Biochemist: The surface our nanobody covers is a mostly helical patch that runs into the C-terminal tail of the target, an Acidiplasma dehydrogenase or possibly one domain of it.

The target is: MDEKTRKSETALYINELLQMNQNEIEKIMRDMIIEMRKATDENYVNFCITVFKVISEMDGDKIRDYLNLRVKANMDLPEMIRDRDLKMMEKALAAAPDDVIQKISKYMPNF

The starting binder is: EVQLLESGGGEVQPGGSLRLSCAASGFTFSSYRMHWYRQAPGKQREWVSTILASGFPVYASSVKGRFTISRDNAKNTLYLQMSSLRAEDTAVYYCAKLKDDGGDGEDDYYWGQGTLVTVKP

Folding the sequences together gives this model.
Amino acid sequence: MDEKTRKSETALYINELLQMNQNEIEKIMRDMIIEMRKATDENYVNFCITVFKVISEMDGDKIRDYLNLRVKANMDLPEMIRDRDLKMMEKALAAAPDDVIQKISKYMPNF
Amino acid sequence: EVQLLESGGGEVQPGGSLRLSCAASGFTFSSYRMHWYRQAPGKQREWVSTILASGFPVYASSVKGRFTISRDNAKNTLYLQMSSLRAEDTAVYYCAKLKDDGGDGEDDYYWGQGTLVTVKP
Repeated sequence: MDEKTRKSETALYINELLQMNQNEIEKIMRDMIIEMRKATDENYVNFCITVFKVISEMDGDKIRDYLNLRVKANMDLPEMIRDRDLKMMEKALAAAPDDVIQKISKYMPNF
Repeated sequence: EVQLLESGGGEVQPGGSLRLSCAASGFTFSSYRMHWYRQAPGKQREWVSTILASGFPVYASSVKGRFTISRDNAKNTLYLQMSSLRAEDTAVYYCAKLKDDGGDGEDDYYWGQGTLVTVKP
């Protein structure tokens, strides 16, 4: 699956996700993070970069809402899963294009 | 009242080093990500680096490997260590904090007054 197709599918996933109520969004995010424990670090980081690219094209309010829910979903997970997820998100942020890093880091939650 | 005060700018030769500081007050510094921006003459302000509240740093590709952002939460101070300076690094450097209700615009940041860095040709 090429990058264009992966980005398009990720955009569809995120758009559908944001139509749900916040409790449903958090549960789906937690389930996805748990599933990602099966992924290699490379694939995990690449998925996170793709998500950052997709959400960086949204309005700032939507970016902030997404990231708040994403961090909340992470914080509810067992320590080993949570800590790896945080590390993968940080690696992805550092590896993203400049404009994506700038936009995402503007709204990254404080915790 | 949020206040940001940059210092440490000056003139340097190509390949030289400078350390910029930003004294912060009026908010819980340790709880917030902080940013460095710069503005060269006749150009728009550009993002340089961000440090998350956790201390995790990110950099624009143009400065990665040459600049190091850091923070001292005990002193409420943000730093930018610049090395291997080039003519294109000449700019006024600003530290910035996003307003709590801020959006995507420049009006959504608190800015310092800036500190001038000049890299001689």

Structural biologist: The structures and every effect on binding here are computed by a model, with nothing measured. Each variant is compared with the parent sequence, meaning the best design so far.

Biochemist: Binder F56, in CDR2, rests against target E90 and A94. Is it correct to say that F56A outperforms the parent sequence?

Structural biologist: No, it is predicted to underperform badly. The model cannot place this variant reliably, probably because a methyl group covers too little of the helix where the ring lay.

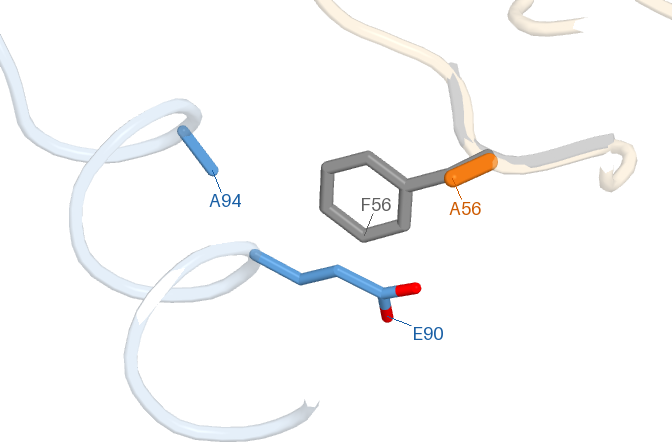
F56A beside target E90 and A94, with the old side chain gray, the new one orange and target residues blue. Each close-up shows one of several predicted models, with close polar atoms joined by dashes; only those that persist from model to model count as bonds in the text.

Biochemist: Binder A53, also in CDR2, grazes target N110. Does A53G do anything to binding?

Structural biologist: Yes, it weakens predicted binding, and no dependable complex emerges. Glycine may make the loop too flexible.

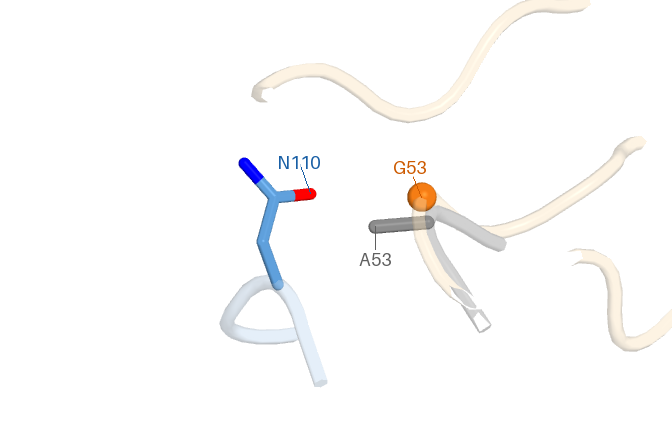
A53G beside target N110.

Biochemist: Binder Y59, in CDR2, only brushes target D98 and I101. Does the binder attach better after Y59D?

Structural biologist: No, it is expected to attach less well, and its placement is uncertain. Such light contacts explain little, so perhaps the ring supports the binder's own structure.

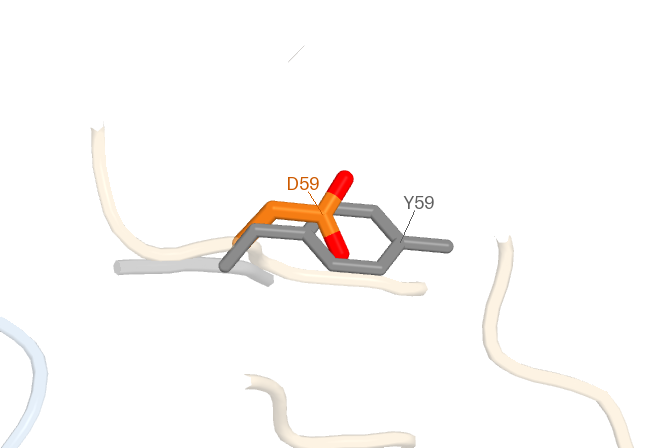
Y59D, with no target residue close enough to draw.

Biochemist: Binder T50, in CDR2, sits against target S105. Does T50N outperform the parent sequence?

Structural biologist: It falls far short in the prediction, with no trustworthy arrangement. The longer, more polar asparagine may fit poorly where compact threonine meets the target.

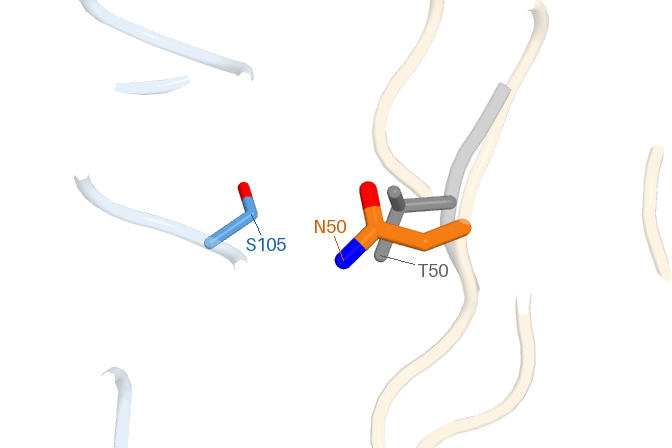
T50N beside target S105.

Biochemist: Back at binder Y59, on the fringe of target D98 and I101, does Y59T change binding?

Structural biologist: Yes, modelled binding weakens, again without a reliable complex. Since a neutral replacement also loses, the missing ring is a likelier cause than charge alone.

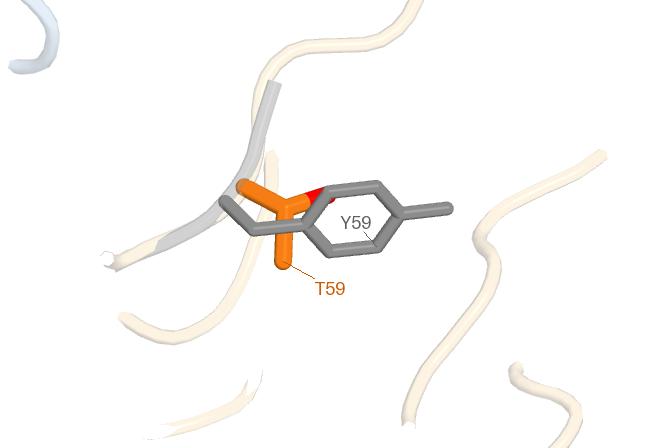
Y59T, with no target residue near enough to show.

Biochemist: Binder L52, in CDR2, leans on target M108. Is attachment better after L52D?

Structural biologist: No, it is predicted to be far worse, and the model finds no convincing fit. A carboxylate is presumably costly to bury against nonpolar methionine.

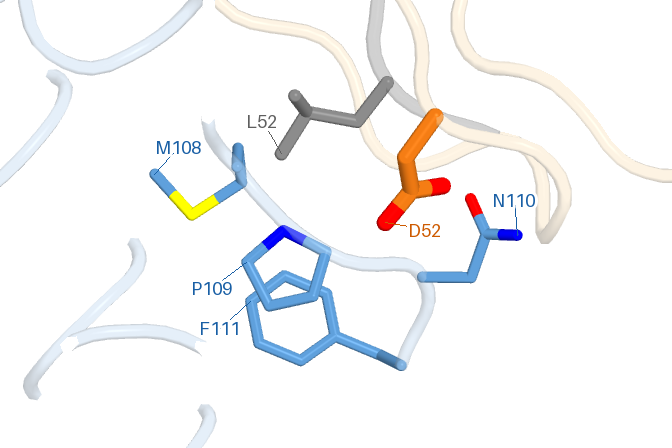
L52D beside target M108, P109, N110 and F111.

Biochemist: Binder A53 still just reaches target N110. Is it correct that A53R beats the parent sequence?

Structural biologist: No, predicted performance is on par, so alanine stays. Arginine lies against target N110 and F111, and binder D108 gains a salt bridge to target K106. But binder R33 and L52 lose their packing against target Y107 and M108, respectively, which may cancel the gains.

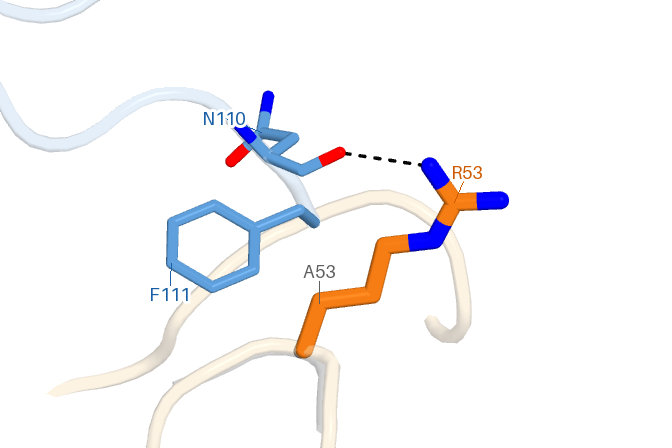
A53R beside target N110 and F111.

Biochemist: Binder Y32, in CDR1, makes glancing contact with target N110. Does Y32H do anything at all?

Structural biologist: Yes, it strengthens predicted binding and joins the parent sequence. Histidine touches target N110 just as lightly, so the contacts don't explain the gain.

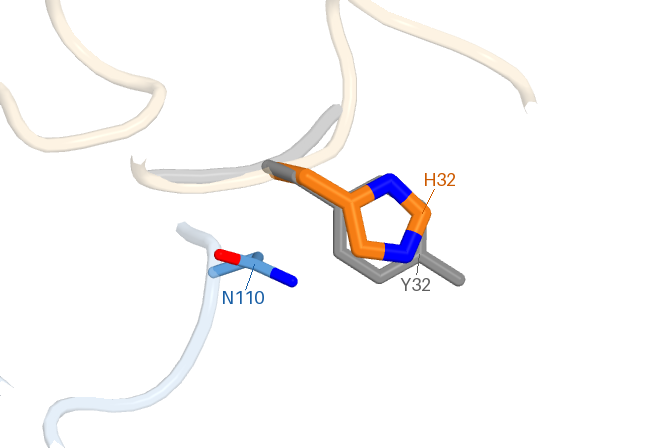
Y32H beside target N110.

Biochemist: With binder F56 lying over target E90 and A94, does F56R make the binder attach better?

Structural biologist: No, less well in the model. Arginine forms a salt bridge with target E90 and a hydrogen bond to the backbone of target F111, packing against both. Despite further gains elsewhere, binder V58 leaves target L93, and binder G102 and G103 lose hydrogen bonds to target R64 and K106. The new polar contacts apparently cannot replace the ring's fit.

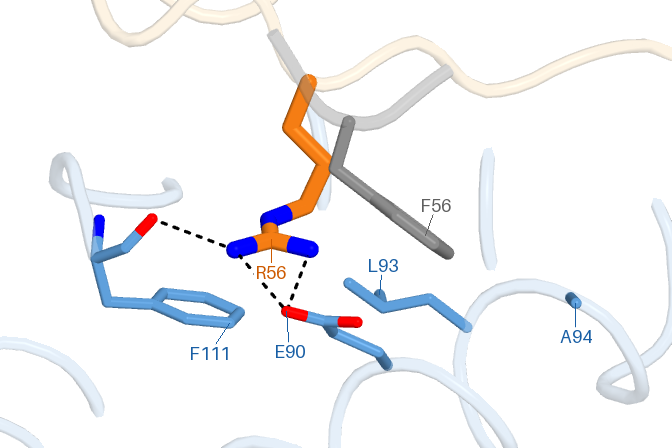
F56R beside target E90, L93, A94 and F111.

Biochemist: Binder D104, in CDR3, hydrogen-bonds to target Y107 and the backbone of target G60, but sits near the like charge of target D59. Does D104N outperform the parent sequence?

Structural biologist: No, it is computed to do far worse and cannot be placed with confidence. The charge may help more than it hurts, by strengthening those hydrogen bonds or attracting nearby target K103 and K106.

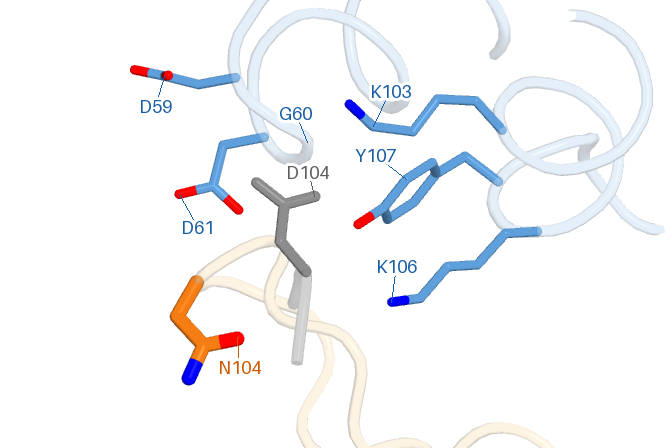
D104N laid onto the parent sequence's pose, beside target D59, G60, K103, K106 and Y107.

Biochemist: Binder R33, in CDR1, hydrogen-bonds to the backbone of target S105, K106 and M108, and presses against that lysine. Does R33P affect binding?

Structural biologist: Yes, it greatly strengthens predicted binding and is carried forward. Proline only skims those residues, but binder H35, W47 and L52 now meet target K106, D98 and S105, respectively, while binder Y109 eases off the lysine. A compact, rigid residue may let its neighbours settle closer.

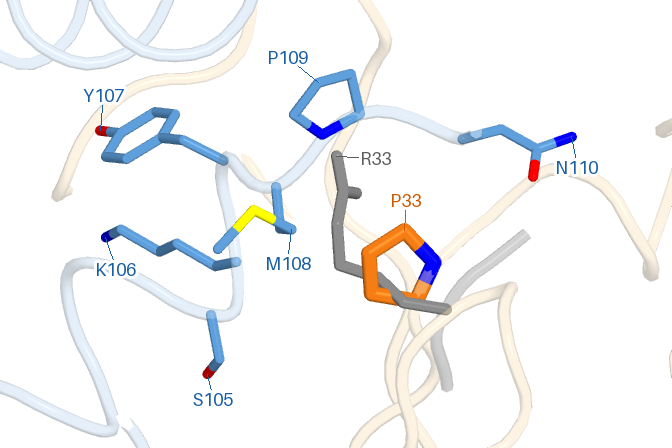
R33P beside the target stretch from S105 to N110.

Biochemist: Binder A53 now rests against target N110. Can you say whether A53L improves attachment?

Structural biologist: It is expected to worsen it. Leucine keeps that contact, but target K106 loses binder H35 and L98 while regaining binder Y109. Branched bulk here may shift how the binder sits.

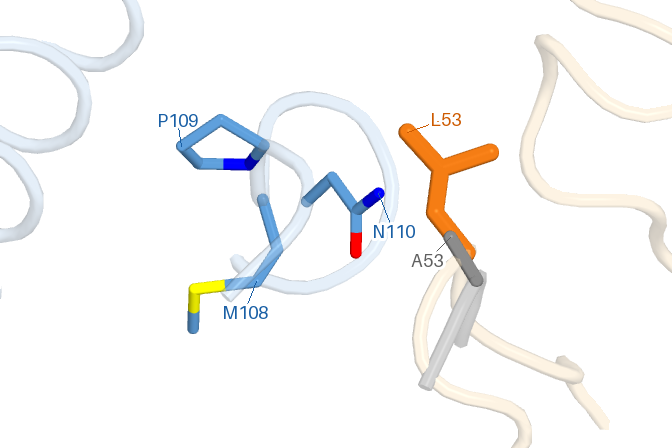
A53L beside target M108, P109 and N110.

Biochemist: Binder L52 now nestles against target S105 and M108. Does L52Y outperform the parent sequence?

Structural biologist: No, it is predicted to underperform by a wide margin. Tyrosine keeps both contacts, reaches target L93 and F111, and hydrogen-bonds to target S105. Binder D108 and Y109 engage target K106, but binder H35, W47 and A53 lose packing on target K106, D98 and N110. The larger ring probably wedges those neighbours away.

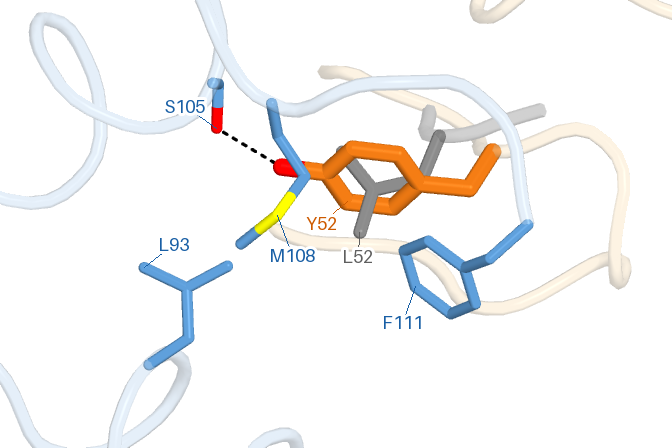
L52Y beside target L93, S105, M108 and F111.

Biochemist: Returning to binder F56 on target E90 and A94, does F56M make any difference?

Structural biologist: Yes, computed binding weakens. Methionine touches target E90 and L93 but gives up A94. A flexible chain seems to cover this surface less well than a flat ring.

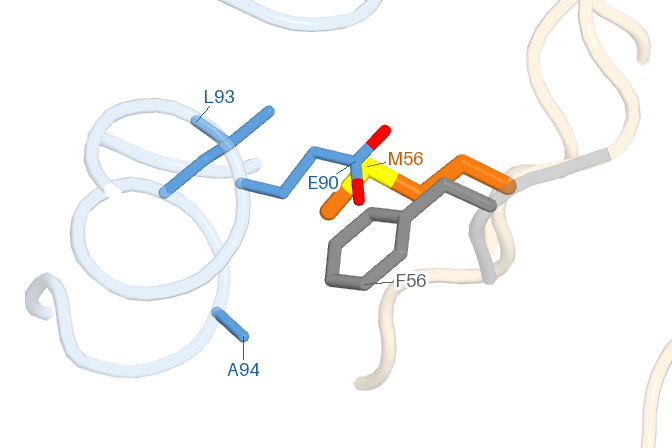
F56M beside target E90, L93 and A94.

Biochemist: L52S replaces the binder leucine that meets target S105 and M108. Does that variant attach better?

Structural biologist: No, far less well by prediction, with no settled placement. Serine is probably too small and polar. Taken with aspartate and tyrosine, this suggests that both size and nonpolar character matter.

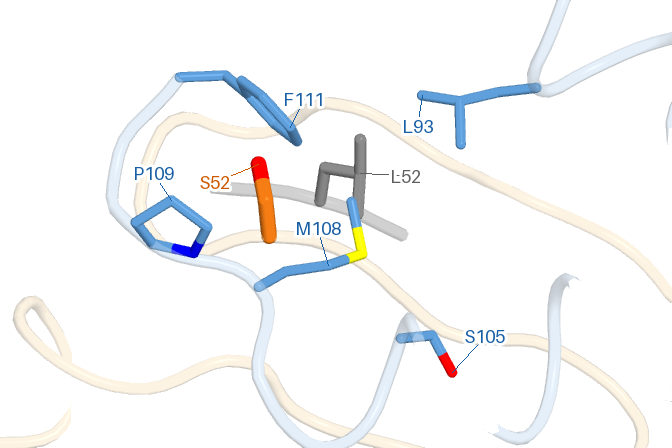
L52S beside target L93, S105, M108 and F111.

Biochemist: Binder Y109, in CDR3, has only marginal contact with target Q102 and K106. Is it correct to say that Y109M outperforms the parent sequence?

Structural biologist: Correct, it is predicted to, and the edit is kept. Methionine packs against target K106, and binder V58 gains target A94. A flexible chain may follow the lysine's hydrocarbon stem more easily than the ring does.

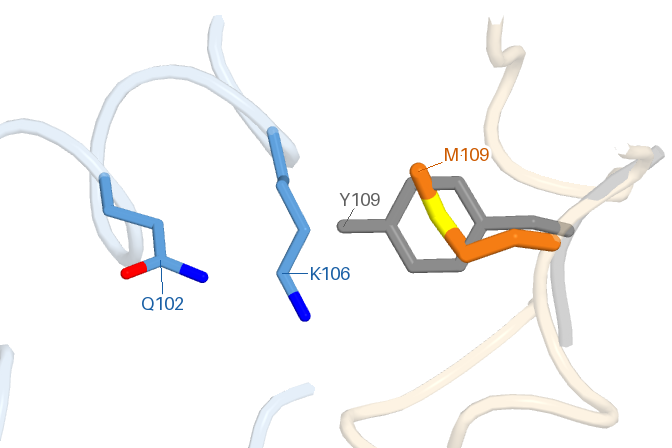
Y109M beside target Q102 and K106.

Biochemist: Binder P33 lightly touches target S105, K106 and M108. Does P33L do anything to binding?

Structural biologist: Yes, it sharply weakens predicted binding, so proline stays. Leucine meets target M108, and binder D108 forms a salt bridge with target K106. However, binder H35 and L52 come off target K106 and S105, and binder Y37 loses its hydrogen bond to target Q102. As with arginine, bulk here may prevent a close fit.

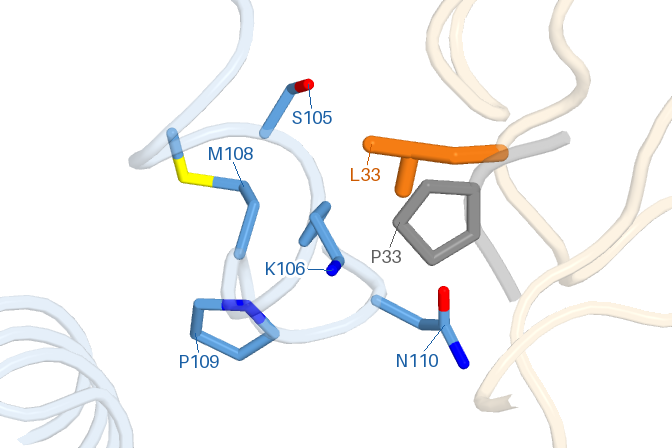
P33L beside target S105, K106, M108 and N110.

Biochemist: Which design is best overall?

Structural biologist: The one carrying Y32H, R33P and Y109M. It is predicted to bind far better than the start, with a confidently modelled interface.

Its sequence is: EVQLLESGGGEVQPGGSLRLSCAASGFTFSSHPMHWYRQAPGKQREWVSTILASGFPVYASSVKGRFTISRDNAKNTLYLQMSSLRAEDTAVYYCAKLKDDGGDGEDDMYWGQGTLVTVKP

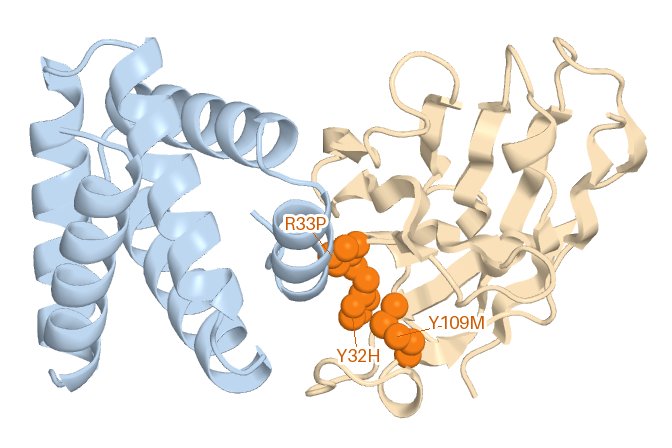
The final complex, with the target pale blue, the binder pale orange and side chains that differ from the start as orange spheres.

Biochemist: What does this target want from a binder?

Structural biologist: The predictions favor a closely fitted, largely nonpolar CDR2. That means an aromatic ring at binder position 56 over target E90 and A94, leucine at binder 52 against target S105 and M108, and compact threonine at binder 50 on target S105. They also favor proline at binder 33, with binder H35, L98 and M109 gathered around target K106. Binder 104 does better charged, and in the final model its aspartate forms salt bridges with target K103 and K106.

At the binder's edge, H32 and Y59 are preferred for reasons the contacts leave open, and no replacement tried beats A53. Binder Y37, W47, V58 and S61 cover the target stretch from L93 to Q102, though no edit tests them.

The predictions argue against shrinking or polarizing binder L52 and F56, putting asparagine at binder 50 or 104, and adding bulk at binder 33 or 52. Extra contacts at one position often come at the expense of its neighbours, so the fit of the whole surface is what to judge.